Scientist: What surface does this nanobody cover on its target?

Colleague: It lies across strands, loops and a short helical stretch of a CENP-V/GFA domain-containing protein from Venturiales. The patch mixes aromatic and other nonpolar side chains with polar and charged ones. All the structures and binding outcomes we discuss are computed, not measured.

Scientist: Here is the target, possibly a single domain of the protein: MPESKTYTGGCHCGANKFSIPISPPLDSPEQNLMNCNCSICARNGYIFIFTSEDAFDWKSGGFSSMTEYKFKTGKFKHYFCPTCGTSVCVNAEGMGVGLNVRTIDDIDVGSLKITKTYDGKSI

And here is the starting nanobody: QVQLQESGGGLVQAGGSLRLSCAASGRTDSVYGYGWFRQAPGKEREFVAAVRVDRGYTYYADSVKGRFTISRDNAKNTVFLQMNSLKPEDTAVYYCAGQKEQRGAFFEDTMDYWGKGTQVTVSS

Modelled complex:
């Protein structure tokens, strides 16, 4: 069984803060971090880990407190804080929530390994 | 290999309920999650709901959230979809699907095993 580590994170102003267990941990060699080459993902620099809505323990705000943006075909809903503009996550039509790991507290984003690029340009 | 067999489809009036079952057999220890997809005539197949084996996390399409509930009976290798408050737009063939590798999300192209489907028809 892979280990789990609980992380905290959220938007910059703190209006939307969460606690979330991630298994395996973000820096595990077995973890599958993704980026996406579509125009909105490129502008925001998303690095994704996918999980369920159920995994989020919101300490403040949450999905209903963020602004939802649908792009192109409307298949993905991008969530950002309306106060500080932080891009927190995407919801892929309920198939999964892609958490932007840049919003996670106290991690070295530059040391994380991206193992897959999602081809959002072709959608 | 894993075989998936859906049951419980049928005709129901709007506002009614149905419970779909998906029986999994074969090498079910290799399955990390199960999902339901549906396809209406002339439309693309779309995601409905999913459940992870290892954590029991559930996933729901926005169009069914609050009305449908996915659950799993570990002892019987059976996945259920309880469909309440059914609408005519829920009419479709419902497919059970299984995911061989844990991906954290249930995209259609990540599903390795598929059932033959069961028809659900919701009349007004």
């Amino acid at each position: 069984m892979p280990e789990s580590k609980t992380y905290t994170g959220g938007c910059h102003c703190g209006a939307n803060k969460f606690s979330i267990p991630i298994s395996p941990p973000l820096d595990s060699p077995e973890q599958n971090l993704m980026n996406c080459n579509c125009s909105i993902c490129a502008r925001n620099g998303y690095i994704f880990i996918f999980t369920s809505e159920d995994a989020f323990d919101w300490k403040s705000g949450g999905f209903s407190s963020m602004t939802e943006y649908k792009f192109k075909t409307g298949k993905f809903k991008h969530y950002f804080c309306p106060t500080c503009g932080t891009s927190v996550c995407v919801n892929a039509e309920g198939m999964g929530v892609g958490l932007n790991v840049r919003t996670i507290d106290d991690i070295d984003v530059g040391s994380l390994k991206i193992t897959k690029t999602y081809d959002g340009k072709s959608i | 290999q894993v075989q998936l067999q859906e049951s419980g489809g049928g005709l129901v009036q709007a506002g009614g309920s149905l419970r779909l079952s998906c029986a999994a057999s074969g090498r079910t220890d290799s399955v990390y999650g199960y999902g339901w997809f549906r396809q209406a005539p002339g439309k693309e197949r779309e995601f409905v709901a999913a459940v992870r084996v290892d954590r029991g996390y559930t996933y729901y399409a926005d169009s069914v959230k609050g009305r449908f509930t996915i659950s799993r009976d570990n002892a019987k290798n059976t996945v259920f979809l309880q469909m309440n408050s059914l609408k005519p737009e829920d009419t479709a063939v419902y497919y059970c699907a299984g995911q061989k590798e844990q991906r954290g999300a249930f995209f259609e192209d990540t599903m390795d095993y598929w059932g033959k489907g069961t028809q659900v028809t919701v009349s007004s």

Numbering runs sequentially along each chain, with no antibody scheme. How do the two meet?

Colleague: In the binder's CDR2, Tyr57 and Tyr59 lie against the target around Ser52. In CDR3, Phe107 nestles among target Phe50, Phe76, Ala92 and Met95. The framework adds packing and salt bridges. This design is our reference, meaning the best so far, on which each mutant is built and against which it is judged.

Scientist: What happens with threonine in place of Arg55, in CDR2?

Colleague: Predicted affinity falls. Arg55 hydrogen-bonds to target Ser4, whereas threonine finds no lasting partner, probably because it is too short. Binder Tyr59 also loses its packing against target Met95.

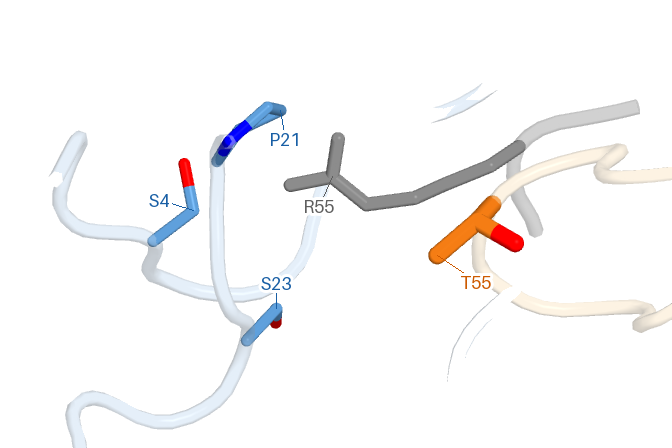
Threonine (orange) in place of Arg55 (gray), with target Ser4, Pro21 and Ser23 in blue. Here and below, any dashes link polar atoms that lie close in one sampled model; the text follows the consensus of the predictions, so the two can differ.

Scientist: And lysine in place of Tyr59, in the same loop?

Colleague: That mutant is expected to be a far weaker binder. The tyrosine rests against target Thr51, Ser52, Met95 and Gly96. With lysine, the binder cannot be placed reliably, so I can only infer that a flexible, charged chain is a poor substitute for the broad ring.

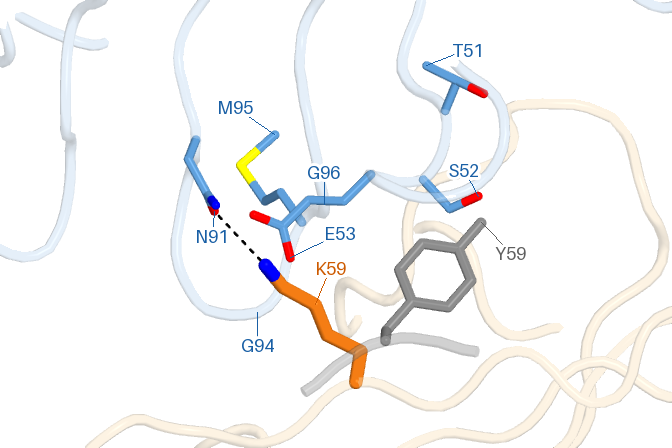
Lysine in place of Tyr59, with target Thr51, Ser52, Met95 and Gly96.

Scientist: Suppose we combine glutamate in place of Tyr57 with two CDR3 edits, tryptophan in place of Arg103 and alanine in place of Gly104.

Colleague: The combination is computed to be strongly unfavorable. In the reference, Tyr57 leans on target Ser52 and Ala55, Arg103 sits near target Lys116, and Gly104 only skims the surface. The mutant has no dependable binding geometry. Losing a ring or crowding CDR3 could be responsible, but the effects cannot be separated.

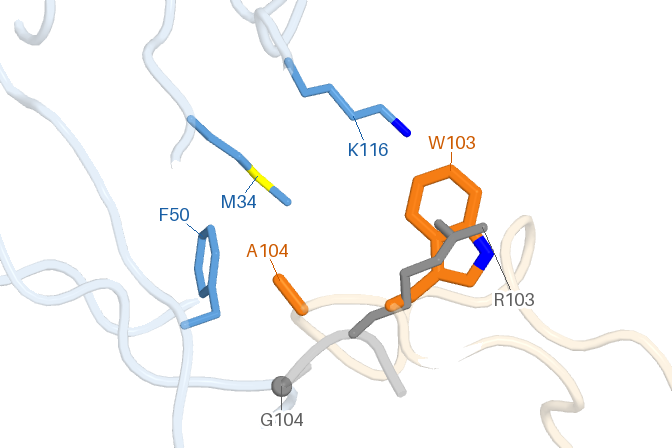
Alanine in place of Gly104 and tryptophan in place of Arg103, overlaid on the reference pose with target Met34, Phe50 and Lys116.

Scientist: What about leucine in place of Tyr59, isoleucine in place of Arg103 and tyrosine in place of Ala105?

Colleague: Predicted affinity falls steeply, and again no trustworthy pose emerges. The binder gives up its Tyr59 ring and puts a large side chain where little Ala105 meets target Phe50. Either might hurt, though no single edit can be blamed.

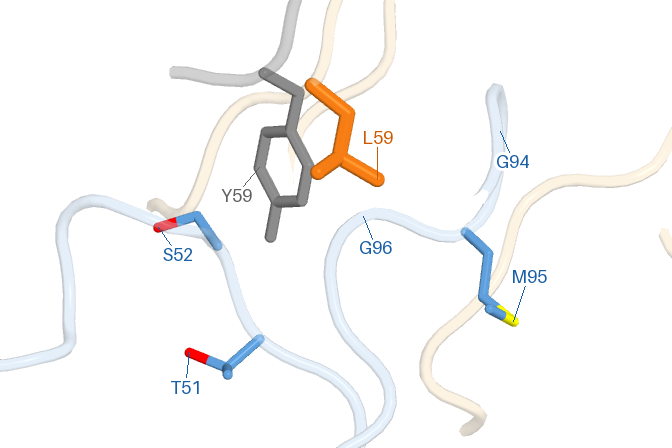
Leucine in place of Tyr59, with target Thr51, Ser52, Met95 and Gly96.

Scientist: How does tryptophan in place of Gly104 fare by itself?

Colleague: Predicted affinity is about the same. Where glycine hardly reaches the target, tryptophan packs against a largely nonpolar patch including Phe48, Phe50, Phe76 and Val90, and hydrogen-bonds to target Tyr118. But the binder shifts. It gains some CDR2 contacts while losing others, and its Asp62 loses a salt bridge to target Lys77. Gains and losses may cancel, and the starting design remains the reference.

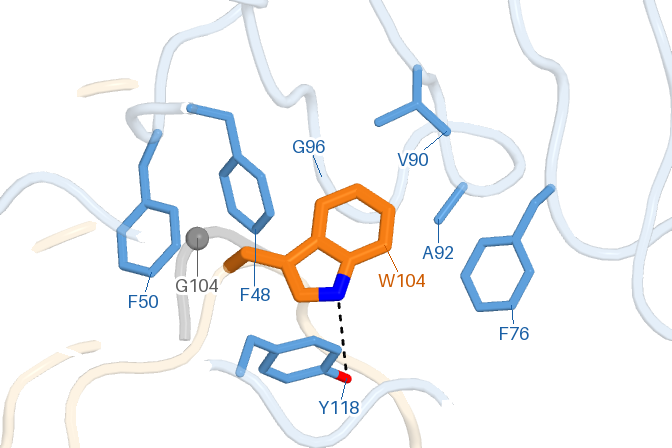
Tryptophan in place of Gly104, with the old binder overlaid on the new pose beside target Phe48, Phe50, Phe76 and Tyr118.

Scientist: Take glutamate in place of Arg52 in CDR2, with serine in place of Gln102 and glycine in place of Arg103 in CDR3.

Colleague: This mutant is predicted to bind more tightly. Position 52 only grazes target Thr51, before and after. Gln102 makes little contact, whereas Ser102 hydrogen-bonds through its backbone to target Asn32. Glycine at 103 removes a positive charge near target Lys116, plausibly easing repulsion. Elsewhere, binder Arg55 gains hydrogen bonds to target Thr51 and the Pro21 backbone, and binder Tyr59 gains one to the backbone of target Ser52. The credit belongs to the set, and all three edits enter the reference.

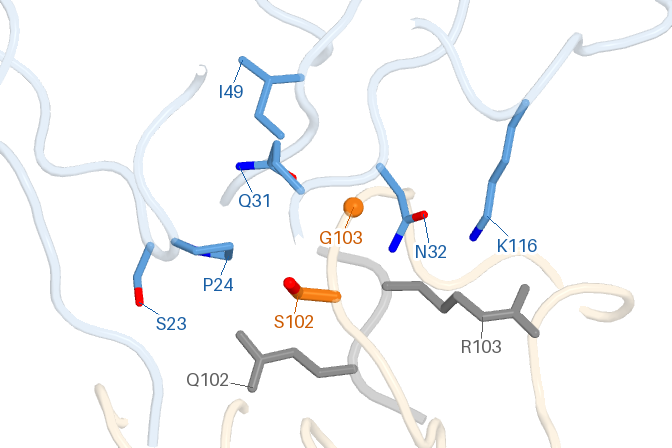
Serine in place of Gln102 and glycine in place of Arg103, with target Gln31, Asn32, Ile49 and Lys116.

Scientist: What of alanine in place of Gly33 in CDR1, plus serine in place of Asp54 and asparagine in place of Arg55 in CDR2?

Colleague: The modelled interface deteriorates. Binder position 33 has no stable contact either way, and 54 just brushes the target's N-terminus. Asn55, however, loses arginine's bonds to target Pro21 and Thr51, and binder Phe107 comes away from target Phe50 and Ala92. Losing the arginine is a reasonable suspect, given the threonine result, but it is not isolated here.

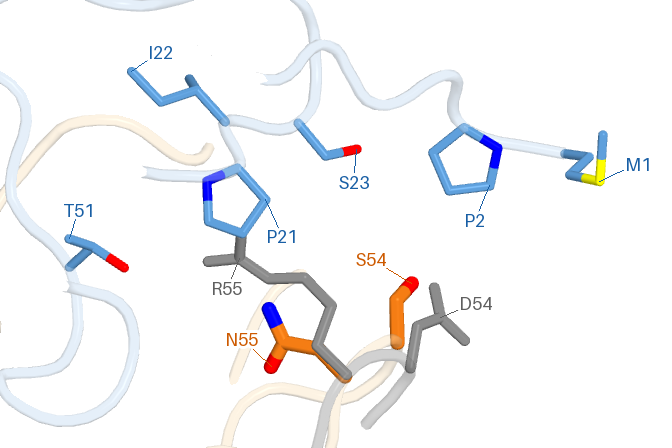
Asparagine in place of Arg55 and serine in place of Asp54, with target Met1, Pro2, Pro21 and Thr51.

Scientist: And glycine in place of Ala105, in CDR3?

Colleague: Predicted affinity rises, and the edit joins the reference. Alanine packs against target Phe50, while glycine scarcely meets it, and binder Tyr59 and Phe107 each lose some packing too. Yet binder Glu101 gains a hydrogen bond to target Asn32, and binder Ser102 one to target Gln31. Glycine's backbone freedom may let the loop settle more comfortably.

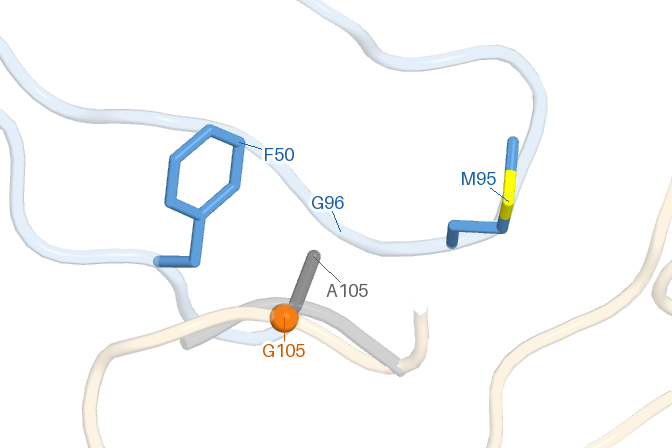
Glycine in place of Ala105, with target Phe50, Met95 and Gly96.

Scientist: Next door, what does leucine in place of Gly104 do?

Colleague: The modelled interface improves, so leucine is carried forward. Glycine only brushes target Met34 and Phe50. Leucine packs against target Asn32, Met34 and Lys116, and its backbone hydrogen-bonds to target Tyr118. Binder Tyr59 also regains target Met95. Leucine seems to fill available space without the shift seen with tryptophan, although that edit sits in a different version of the loop.

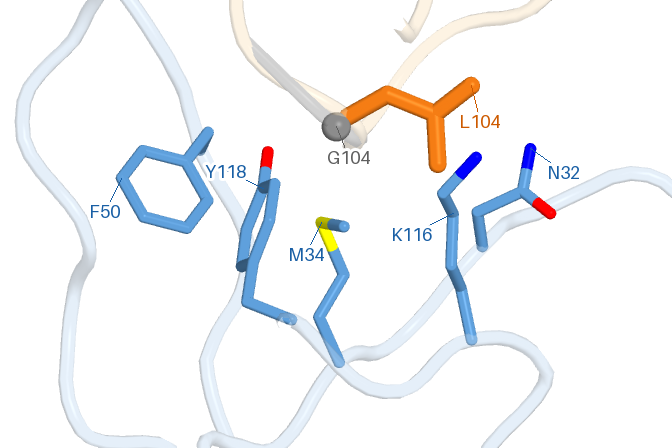
Leucine in place of Gly104, with target Asn32, Met34, Lys116 and Tyr118.

Scientist: And leucine in place of Gly103?

Colleague: That is predicted to bind more weakly. Both residues form a backbone-to-backbone hydrogen bond with target Phe50, and leucine adds packing against target Ile49. However, binder Ser102 loses its bond to target Gln31. The added bulk may disturb the neighboring fit by more than the packing repays.

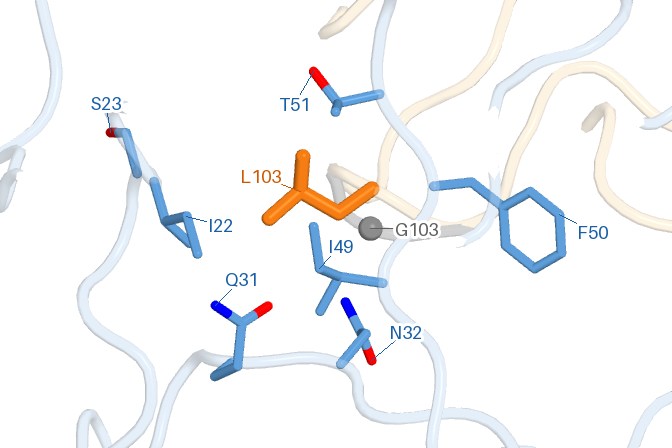
Leucine in place of Gly103, with target Gln31, Ile49 and Phe50.

Scientist: How about arginine in place of Ser102?

Colleague: The modelled interface deteriorates sharply. Serine bonds to target Gln31 and Asn32. Arginine also bonds to both, and reaches target Met34 and Lys116 besides. But the pose moves, and despite some new CDR2 contacts, binder Phe47, Asp54 and Arg55 lose their holds on target Gly94, Met1 and Pro21, respectively. Accommodating the long side chain appears to compromise the wider interface.

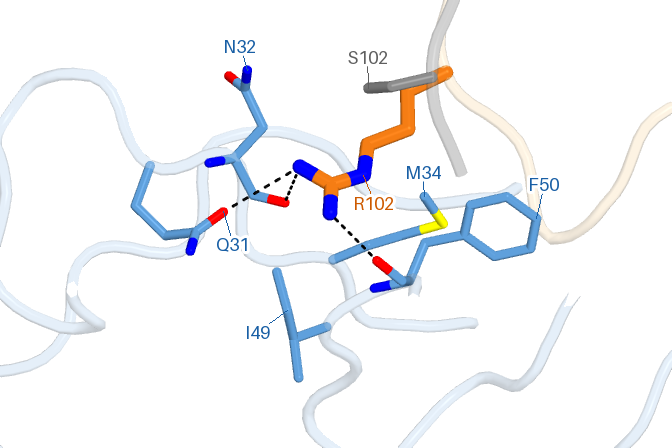
Arginine in place of Ser102, with the old binder overlaid on the new pose beside target Gln31, Asn32 and Met34.

Scientist: Farther along CDR3, what about aspartate in place of Thr110?

Colleague: Predicted affinity hardly moves. Threonine is at the fringe of the interface, and aspartate forms a salt bridge with target Lys116, while binder Leu104 loses its packing against target Met34. That may be an even trade, especially as exposed salt bridges compete with water. The reference keeps threonine.

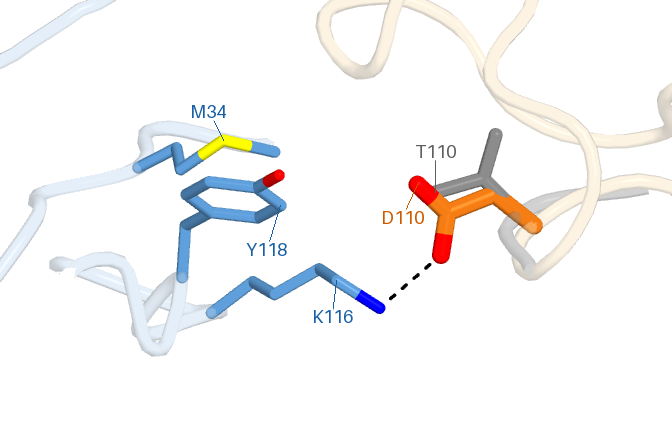
Aspartate in place of Thr110, with target Met34, Lys116 and Tyr118.

Scientist: And glutamate in place of Asp109, beside it?

Colleague: The edit is computed to be roughly neutral and is not kept. Aspartate lightly touches target Lys116 and Tyr118, and the longer glutamate still only grazes that tyrosine.

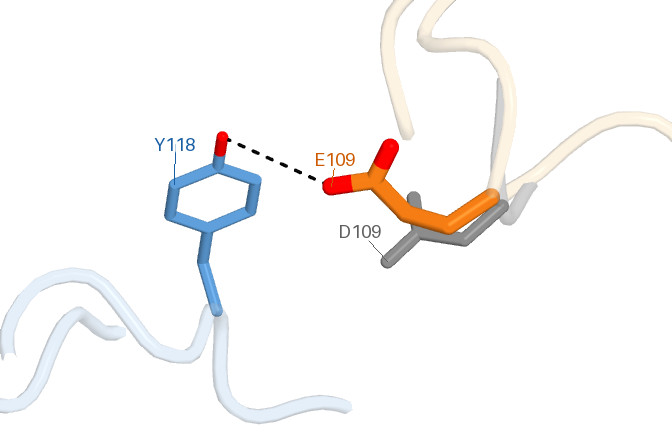
Glutamate in place of Asp109, with target Tyr118.

Scientist: What if the charge is reversed, with lysine in place of Asp109?

Colleague: It is expected to bind about as well as the reference, which stays unchanged. Lysine makes no persistent contact. Since either charge is tolerated, this position probably contributes little.

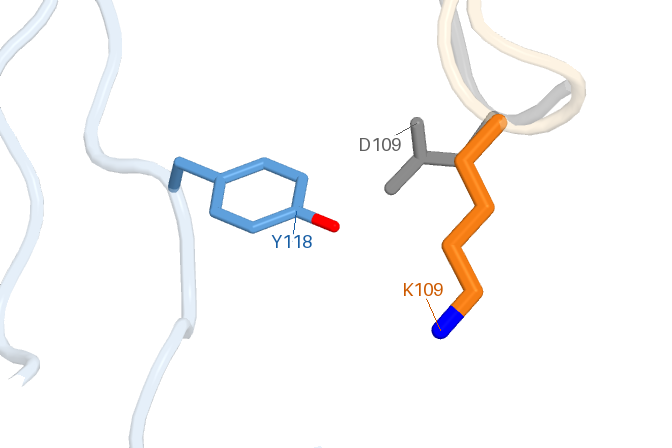
Lysine in place of Asp109, with target Tyr118.

Scientist: What happens with aspartate in place of Gly105?

Colleague: Predicted affinity falls a long way. Unlike glycine, aspartate packs against target Phe50 and Tyr118, hydrogen-bonding to the latter. But binder Phe107 loses target Phe50 and Ala92, and binder Phe47 loses target Gly94. A charge among aromatic rings is probably costly, and the new contacts apparently cannot make up for the disrupted packing.

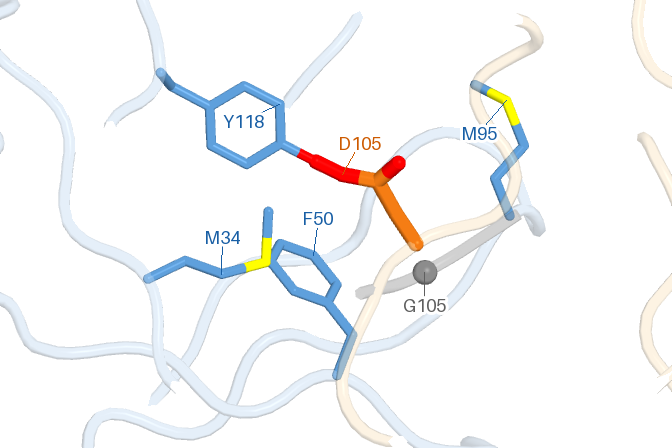
Aspartate in place of Gly105, with target Met34, Phe50, Met95 and Tyr118.

Scientist: And isoleucine in place of Arg55, leucine in place of Ser102 and leucine in place of Gly103, together?

Colleague: That is expected to be a much weaker binder, with no reliable pose to inspect. The new side chains cannot supply the hydrogen bonds that Arg55 makes to target Pro21 and Thr51, or Ser102 to target Gln31, and leucine at 103 is already computed to be unfavorable alone. Each edit's share is unknown.

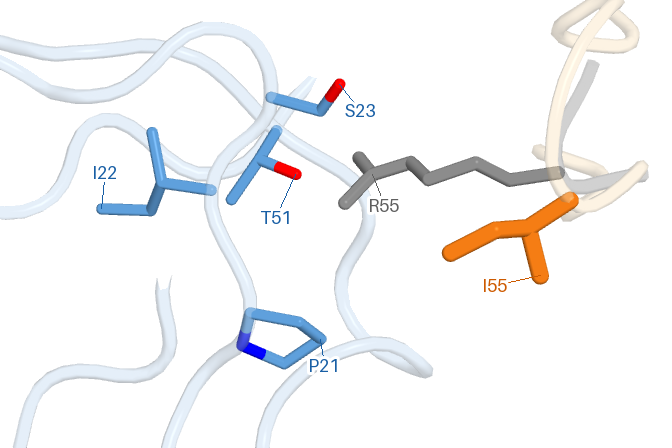
Isoleucine in place of Arg55, overlaid on the reference pose with target Pro21, Ile22, Ser23 and Thr51.

Scientist: Which design comes out best overall?

Colleague: The one carrying Glu52, Ser102, Gly103, Leu104 and Gly105. It is predicted to bind far more tightly than the start, and its interface is modelled with confidence: QVQLQESGGGLVQAGGSLRLSCAASGRTDSVYGYGWFRQAPGKEREFVAAVEVDRGYTYYADSVKGRFTISRDNAKNTVFLQMNSLKPEDTAVYYCAGQKESGLGFFEDTMDYWGKGTQVTVSS

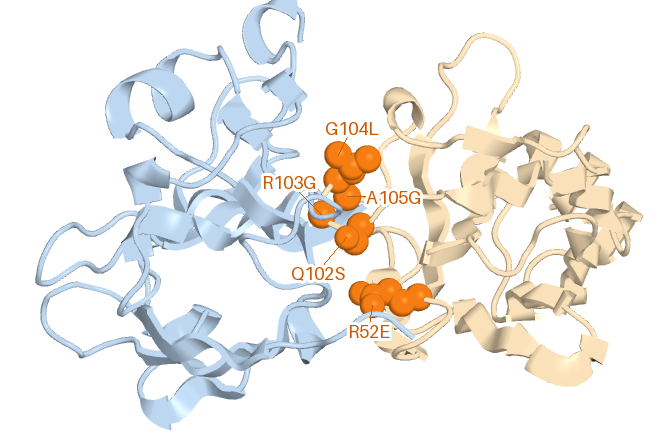
The final complex, with the target pale blue, the binder pale orange and the side chains that differ from the start as orange spheres.

Scientist: So what does this target want from a binder?

Colleague: In CDR2, the predictions favor an aromatic Tyr59 and a long, hydrogen-bonding Arg55. In CDR3, they favor a small polar residue at 102 facing target Gln31 and Asn32, and glycines at 103 and 105 flanking a leucine that packs against target Met34. Binder positions 109 and 110 look tolerant.

The favored design also retains Tyr57 against the target's helical stretch, Phe107 in its nonpolar patch, and a backbone bond from Phe106 to target Met95. Framework Phe47 adds packing, while framework Asp62 and Lys65 pair with target Lys77 and Glu53. None of these is edited alone, so their value is inferred from contacts.

The predictions argue against replacing binder Tyr59, shortening Arg55, adding bulk at 102 or 103, or putting aspartate at 105. New contacts seem to help only when the rest of the interface can keep its fit.